Side-chain changes in a minibinder

The target is a Type 1 periplasmic binding fold superfamily protein from a Saprospiraceae bacterium.

Target sequence: MSTNKFLFSLLLLSLLALIQCKKDNARPEIAQETINGVTMTFIASDGSDTSVVSYSDPDGEGGTDPIIVGDTIKVNTIYQASLKLWNGSSDVTGDIQNSAQDHQVFFSASSELGLTFLYDDSDDDEHPVGLLSTWNSSRKGTGVLRMTLVHQPDKSASGVAQGNLSTAGGKIDIEVDFPFTTR

Starting binder: QEEDFTEEEYEKKYEEYQEELRNLFKERVAYQISGSERKEYRKLRKEFKKVLAKLQKLVRRWKEQEKKQ

A model of the two together, with the target as the first chain:
């Protein structure tokens, strides 16, 4: 009886040592960016105009076409824009902000729109993210504003931090063509 | 002590701030495209935000004046 108690106590100490030496090798589950909705709000710097473009795919894989709503901004007027990203009814914009180093939004547009933009947000490496941006149009027109969210772009690759999608790599989380007018 | 703007005075200031914002925007775009010195880019961004705040204050004061009329 006494010999078994001594051996049992030694086994407990060994087990505790192994538990304390055990590394937490469990890889955190990477959040899946399942995004089926986008809202982009443009507010004129003087507060005189608000424009909203939106995309919604209510079923995701489902039986209804996506709903895309375009809008209009004024030429020669500075707008500040913000993105919201949706997974169904859930606002997942904060999840993208919390993983900012792994995400960048890219924009392109029909030349008829005369659009230029500035990134107004950055990650901890001071590379752009694109959830906030500033816009101007130099030309009245009708066309398309394309928004592309990329997961794990190489932000150090040539041109990527300047907004060039072609060398970014990574994976597209969502890409939307908004009907867009400048007037 | 707070004097009302004439419409002409308001429109002149409004256009001055708008033109200044457009000019700062163009400069910031040039720095964004070129990947140029971050220090100068930060100064331009700060100036832009300062002019933006002045414009927003001007517009707010004008709207309050219009409500009195």

All structures and binding effects described here are model predictions, not laboratory measurements.

Problem 1. Each round changes the best binder so far, called the parent. In its first helix, R22 touches target N76 and I78 and hydrogen-bonds to the N76 backbone, while F25 lies against target I78, T116–L118 and T134–N136. What does R22→M + F25→H do?

Solution. The variant is a better predicted binder and becomes the parent. M22 gives up the hydrogen bond but adds target N136. H25 keeps most of the ring contacts and hydrogen-bonds to target T116. A polar ring probably suits this partly polar patch, though either change could be responsible.

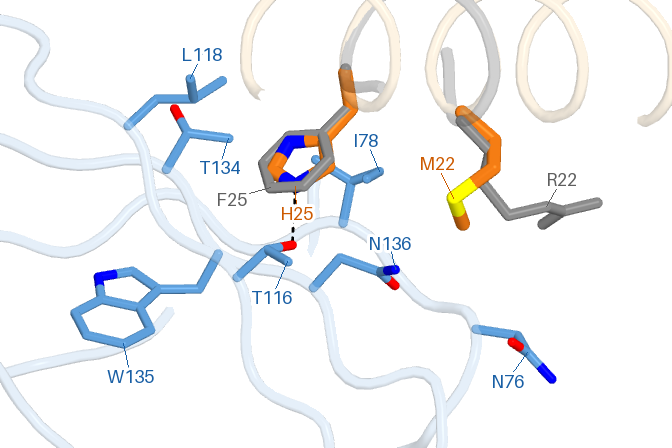
R22→M + F25→H near target N76, I78, T116 and N136, with old side chains gray, new ones orange and target residues blue. The close-ups each come from a single predicted structure, whose polar contacts are dashed; a bond that most other predictions lack is treated as absent in the text.

Problem 2. Binder Q32 touches target L118 and hydrogen-bonds to the backbone of F117 and Y119. R38, in the second helix, forms a salt bridge with target E126. How does Q32→I + R38→H compare?

Solution. It is inferior by the score. I32 touches only target Q162, and H38 has no steady partner. Isoleucine's side chain cannot hydrogen-bond, which may explain part of the decline.

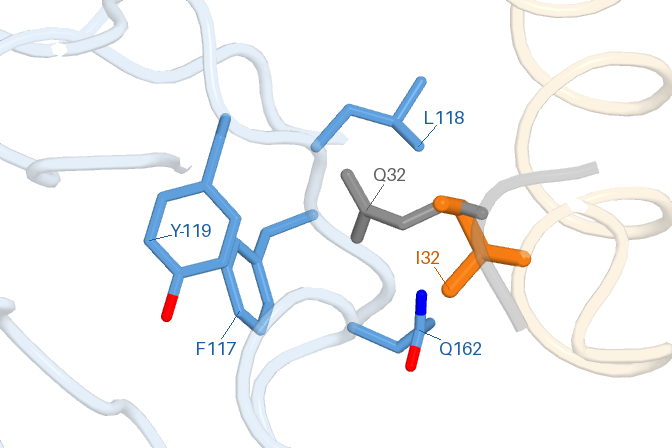
Q32→I with target F117, L118, Y119 and Q162.

Problem 3. Binder L21 grazes target S45 and I78, Q32 bonds to the target backbone, and L55 rests on target S45 and D46. What follows from L21→Y + Q32→H + L55→A?

Solution. The result is a far poorer predicted binder, with no reliable placement on the target. Without trustworthy contacts, the cause stays open.

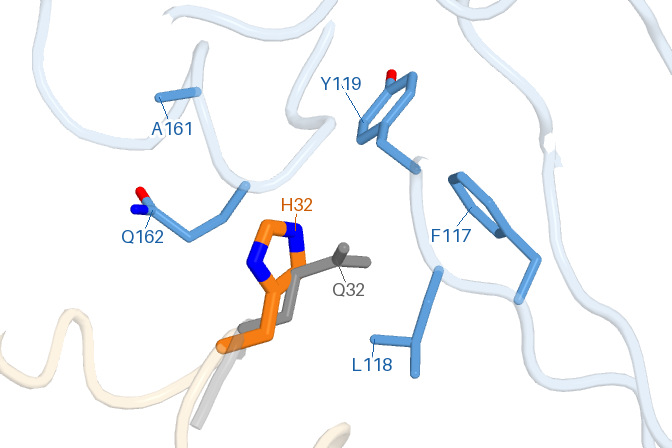
Q32→H beside target F117, L118, Y119 and Q162.

Problem 4. Binder V29 touches target T116 and L118, A30 has no steady partner, and Q56 hydrogen-bonds to the backbone of target S45. How does V29→L + A30→P + Q56→R fare?

Solution. This variant is superior by the score, and all three changes carry forward. L29 keeps both neighbours, P30 makes no steady contact, and R56 hydrogen-bonds to target Q80. Binder H25 gains target F117, while R38 loses its salt bridge. Leucine's extra bulk and arginine's reach may help, but neither is tested alone.

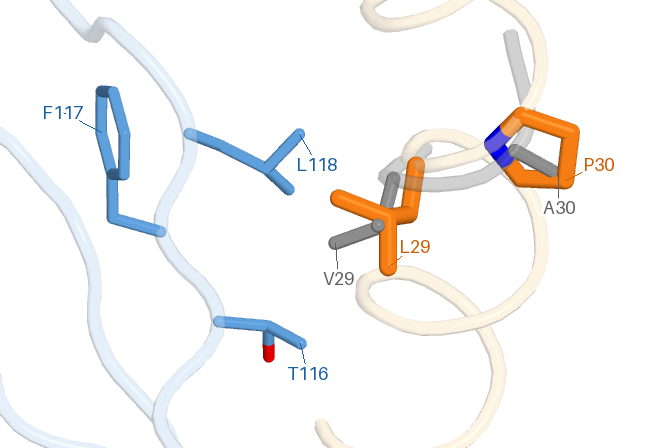
V29→L + A30→P near target T116, F117 and L118.

Problem 5. Binder Q32 holds the backbone of target F117 and Y119, and K49 brushes target D120. What is the effect of Q32→L + K49→E?

Solution. By the score it is far inferior. L32 touches only target Q162, and E49 has no steady partner. New contacts from binder Q18 and I33 apparently cannot offset the lost backbone bonds, and a negative charge near target D120 may add to the cost.

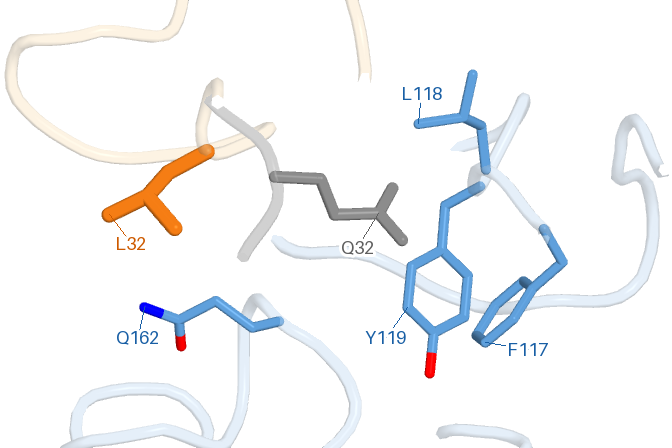
Q32→L with target F117, L118, Y119 and Q162.

Problem 6. Along the binder's first helix, H25 and Q32 supply hydrogen bonds, and L29 covers target T116 and L118. What happens with H25→L + L29→W + Q32→Y?

Solution. This is a much poorer predicted binder, and no dependable pose emerges. Losing polar groups or crowding the target strand with large rings are possible causes.

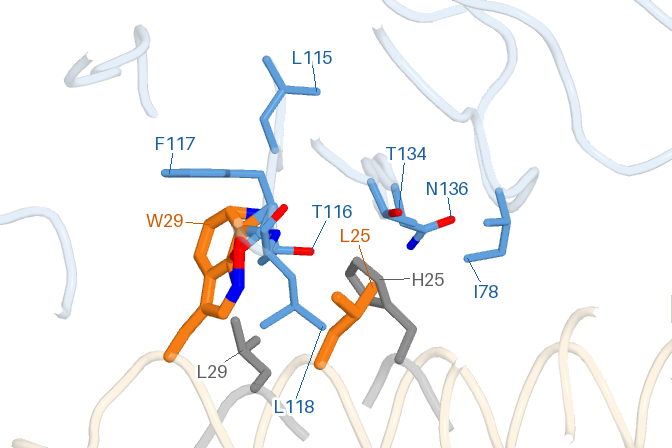
H25→L + L29→W near target I78, T116, L118 and T134.

Problem 7. Binder S36, in the loop, and K68, near the end, have no steady target contacts. Binder R45 grazes target Y119 and E126. Where does S36→T + R45→K + K68→R rank?

Solution. It is about level by the score, so the parent stays. K45 touches target D120, while T36 and R68 remain free. Similar side chains at peripheral positions seem to matter little.

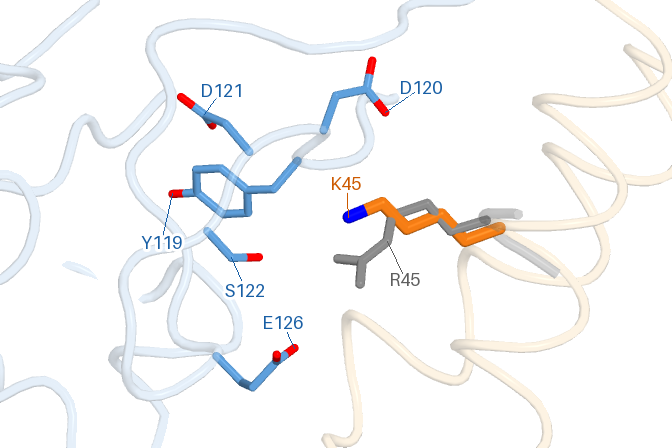
R45→K with target Y119, D120 and E126.

Problem 8. Binder R28 lies on target L118 and forms a salt bridge with D120, between hydrogen-bonding H25 and Q32. What does H25→N + R28→V + Q32→V give?

Solution. It gives a far poorer predicted binder whose position is uncertain. Shortening three interface side chains probably removes too much grip.

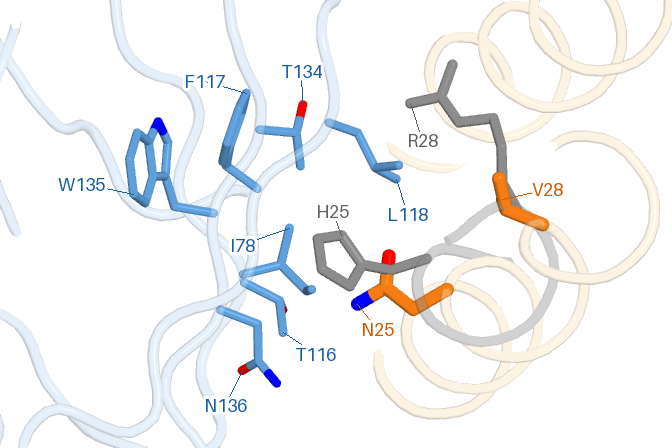
H25→N + R28→V near target T116, L118 and T134, with parent and variant superimposed.

Problem 9. Binder R45 skims target Y119 and E126, K49 skims target D120, and R56 bonds to target Q80. How does R45→F + K49→A + R56→Q perform?

Solution. It is much inferior by the score and docks differently. F45 meets target I68, A49 meets P66, and Q56 meets T34 and bonds to the I35 backbone. Removing three positive charges may weaken attraction to the original, acid-bordered site.

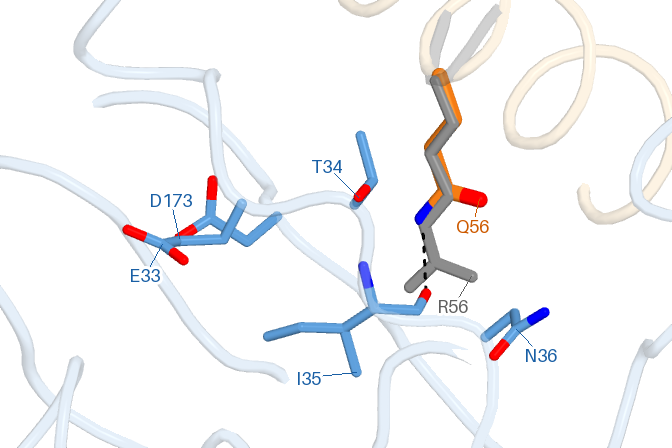
R56→Q near target T34 and I35, with parent and variant superimposed.

Problem 10. Binder Q18 lightly touches target S45 and D46, and I33 lightly touches target Q162. What comes of Q18→E + I33→L?

Solution. A far poorer predicted binder results, with no credible pose. Repulsion between binder E18 and target D46 is conceivable, but such faint original contacts do not explain so large a drop.

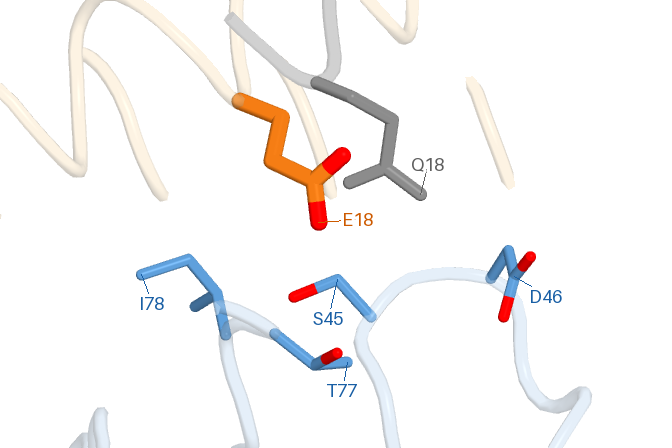
Q18→E near target S45, D46 and I78.

Problem 11. In the binder's second helix, F48 covers target I78 and T134, and L52 sits on target S45 and Q80. How does F48→L + L52→N compare?

Solution. The pair is far inferior by the score. L48 only grazes target Q80 and T134. N52 hydrogen-bonds to target S45, but R56 loses its bond to Q80. New polar contacts seem not to replace the lost hydrophobic coverage.

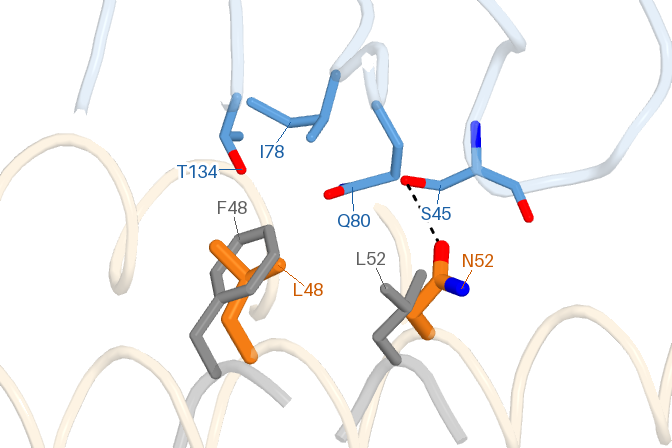
F48→L + L52→N with target S45, I78, Q80 and T134.

Problem 12. Binder H25 bonds to target T116 amid several packing contacts, and loop residue G35 brushes target Q162. What does H25→M + G35→Y do?

Solution. It makes a much poorer predicted binder. M25 keeps most neighbours but loses target I78 and the T116 bond, and Y35 reaches target H127. Binder Q32 and R56 also lose their hydrogen bonds. Either losing the ring or replacing a flexible glycine could shift the helices.

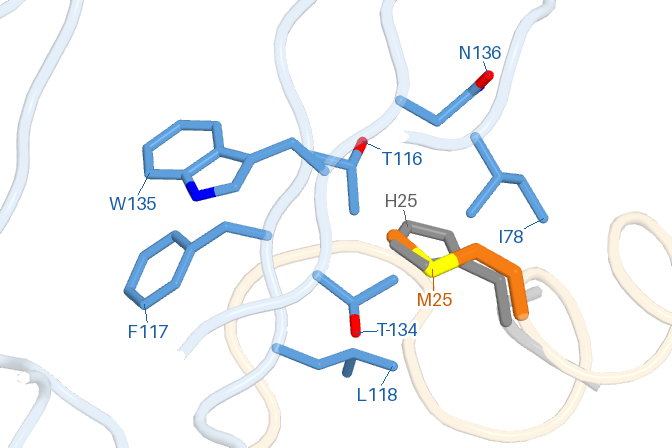
H25→M among target I78, T116, L118 and W135.

Problem 13. Binder L21 grazes target S45 and I78, L52 touches S45 and Q80, and R56 bonds to Q80. How does L21→Q + L52→I + R56→Q fare?

Solution. The score marks it far inferior, and it cannot be placed with confidence. Glutamine at binder position 56 is present in the starting design, which docks, so it is unlikely to be the whole explanation.

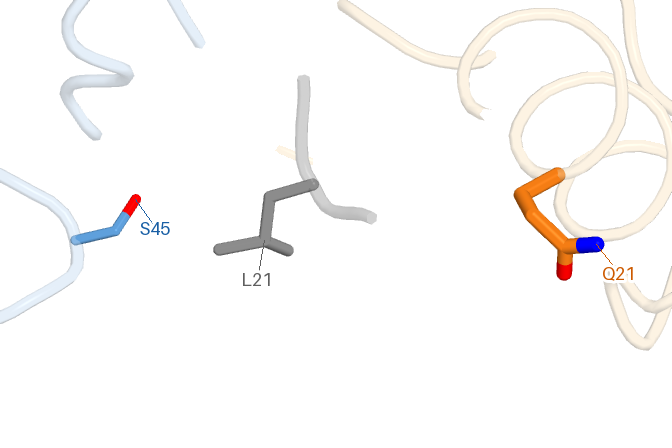
L21→Q near target S45, with parent and variant superimposed.

Problem 14. Binder Q18 sits at the edge of target S45 and D46, and R56 bonds to target Q80. What follows from Q18→D + R56→E?

Solution. The variant is a poorer predicted binder. D18 has no steady contact, and E56 merely brushes target S45. The lost Q80 bond and added negative charge near target D46 may both contribute.

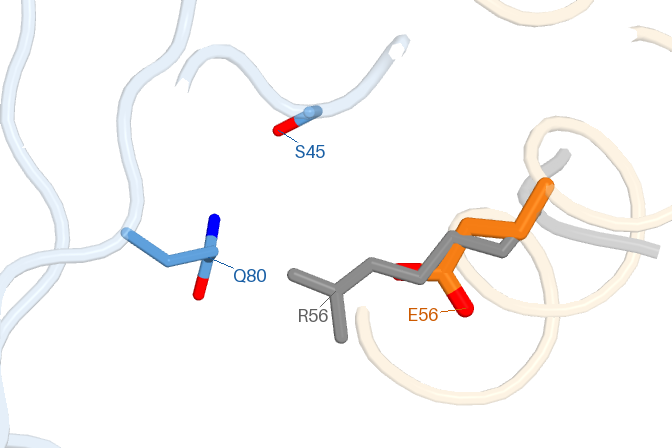
R56→E with target S45 and Q80.

Problem 15. Binder R28 touches target L118 and pairs with D120, K49 grazes D120, and V59 grazes target D46. What happens with R28→K + K49→Q + V59→S?

Solution. It proves far inferior by the score and adopts another pose. K28 has no steady partner, Q49 bonds to target Y55 and the E175 backbone, and S59 skims target T34. Lysine keeps the charge but may not reproduce arginine's broad, flat contact.

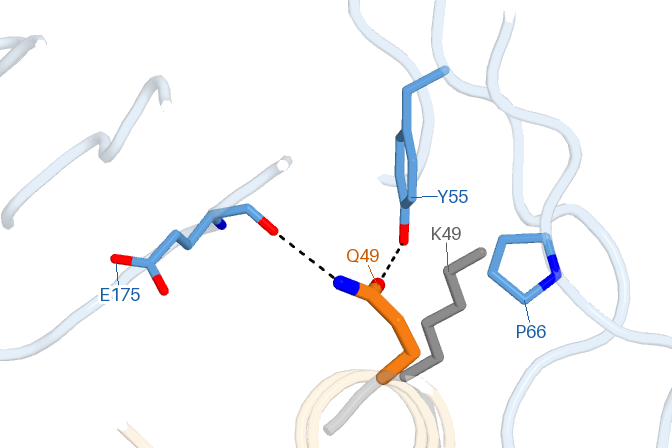
K49→Q near target Y55, P66 and E175, with parent and variant superimposed.

Problem 16. Binder L29 touches target T116 and L118, L52 touches S45 and Q80, and L55 touches S45 and D46. Where does L29→M + L52→Y + L55→M rank?

Solution. It is inferior by the score. M29 and Y52 keep their neighbours, but M55 loses target S45 and R56 loses Q80, while binder R38 and R45 gain contacts. The leucines may simply fit more closely.

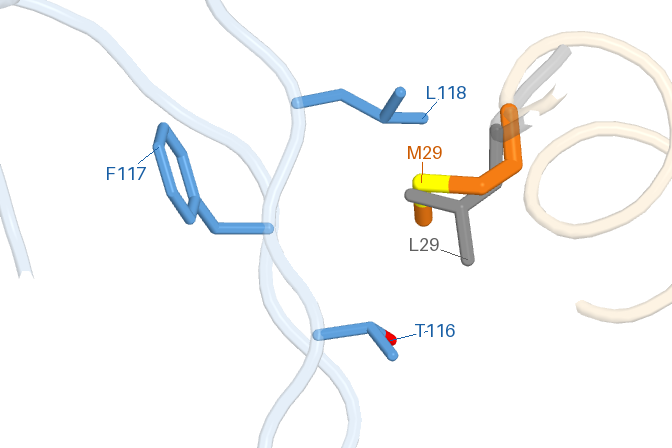
L29→M with target T116, F117 and L118.

Problem 17. Binder Y41 brushes target Y119, and R56 bonds to target Q80. What does Y41→F + R56→E give?

Solution. This is a far poorer predicted binder. F41 settles on target L118, and E56 only grazes target S45. As in round 14, reversing the charge and losing the Q80 bond probably hurt, though the contacts leave the steeper drop unexplained.

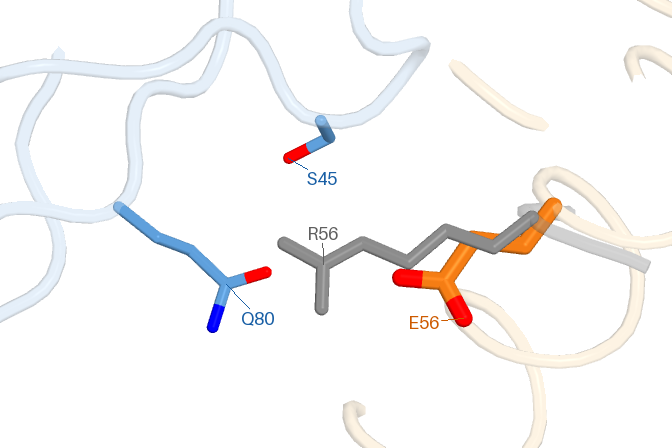
R56→E beside target S45 and Q80.

The best design overall comes from round 4 and carries R22→M + F25→H + V29→L + A30→P + Q56→R. It is a better predicted binder than the start, with a confidently modelled interface.

Final binder: QEEDFTEEEYEKKYEEYQEELMNLHKERLPYQISGSERKEYRKLRKEFKKVLAKLRKLVRRWKEQEKKQ

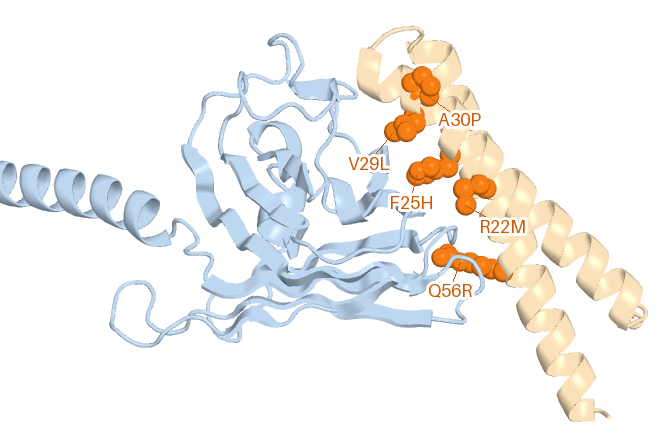
The whole final complex, with the target pale blue, the binder pale orange and side chains that differ from the start as orange spheres.

The predictions favor a first helix that mixes packing with well-placed polar groups: H25 as a hydrogen-bonding ring at target T116, R28 paired with target D120, L29 over target T116 and L118, and Q32 bonded to the target F117 and Y119 backbone. Binder Y14 bonds to target D46, and M22 covers target N76, I78 and N136. On the second helix, they favor aromatic F48 over target I78 and T134, hydrophobic L52 and L55 around target S45, and a long, positive R56 reaching target Q80.

They disfavor replacing binder Q32, H25 or R28, reducing hydrophobic bulk at binder positions 48 and 52, and placing acids at 18, 49 or 56, near the target's aspartates. Every round combines changes, so these preferences are inferences rather than isolated effects.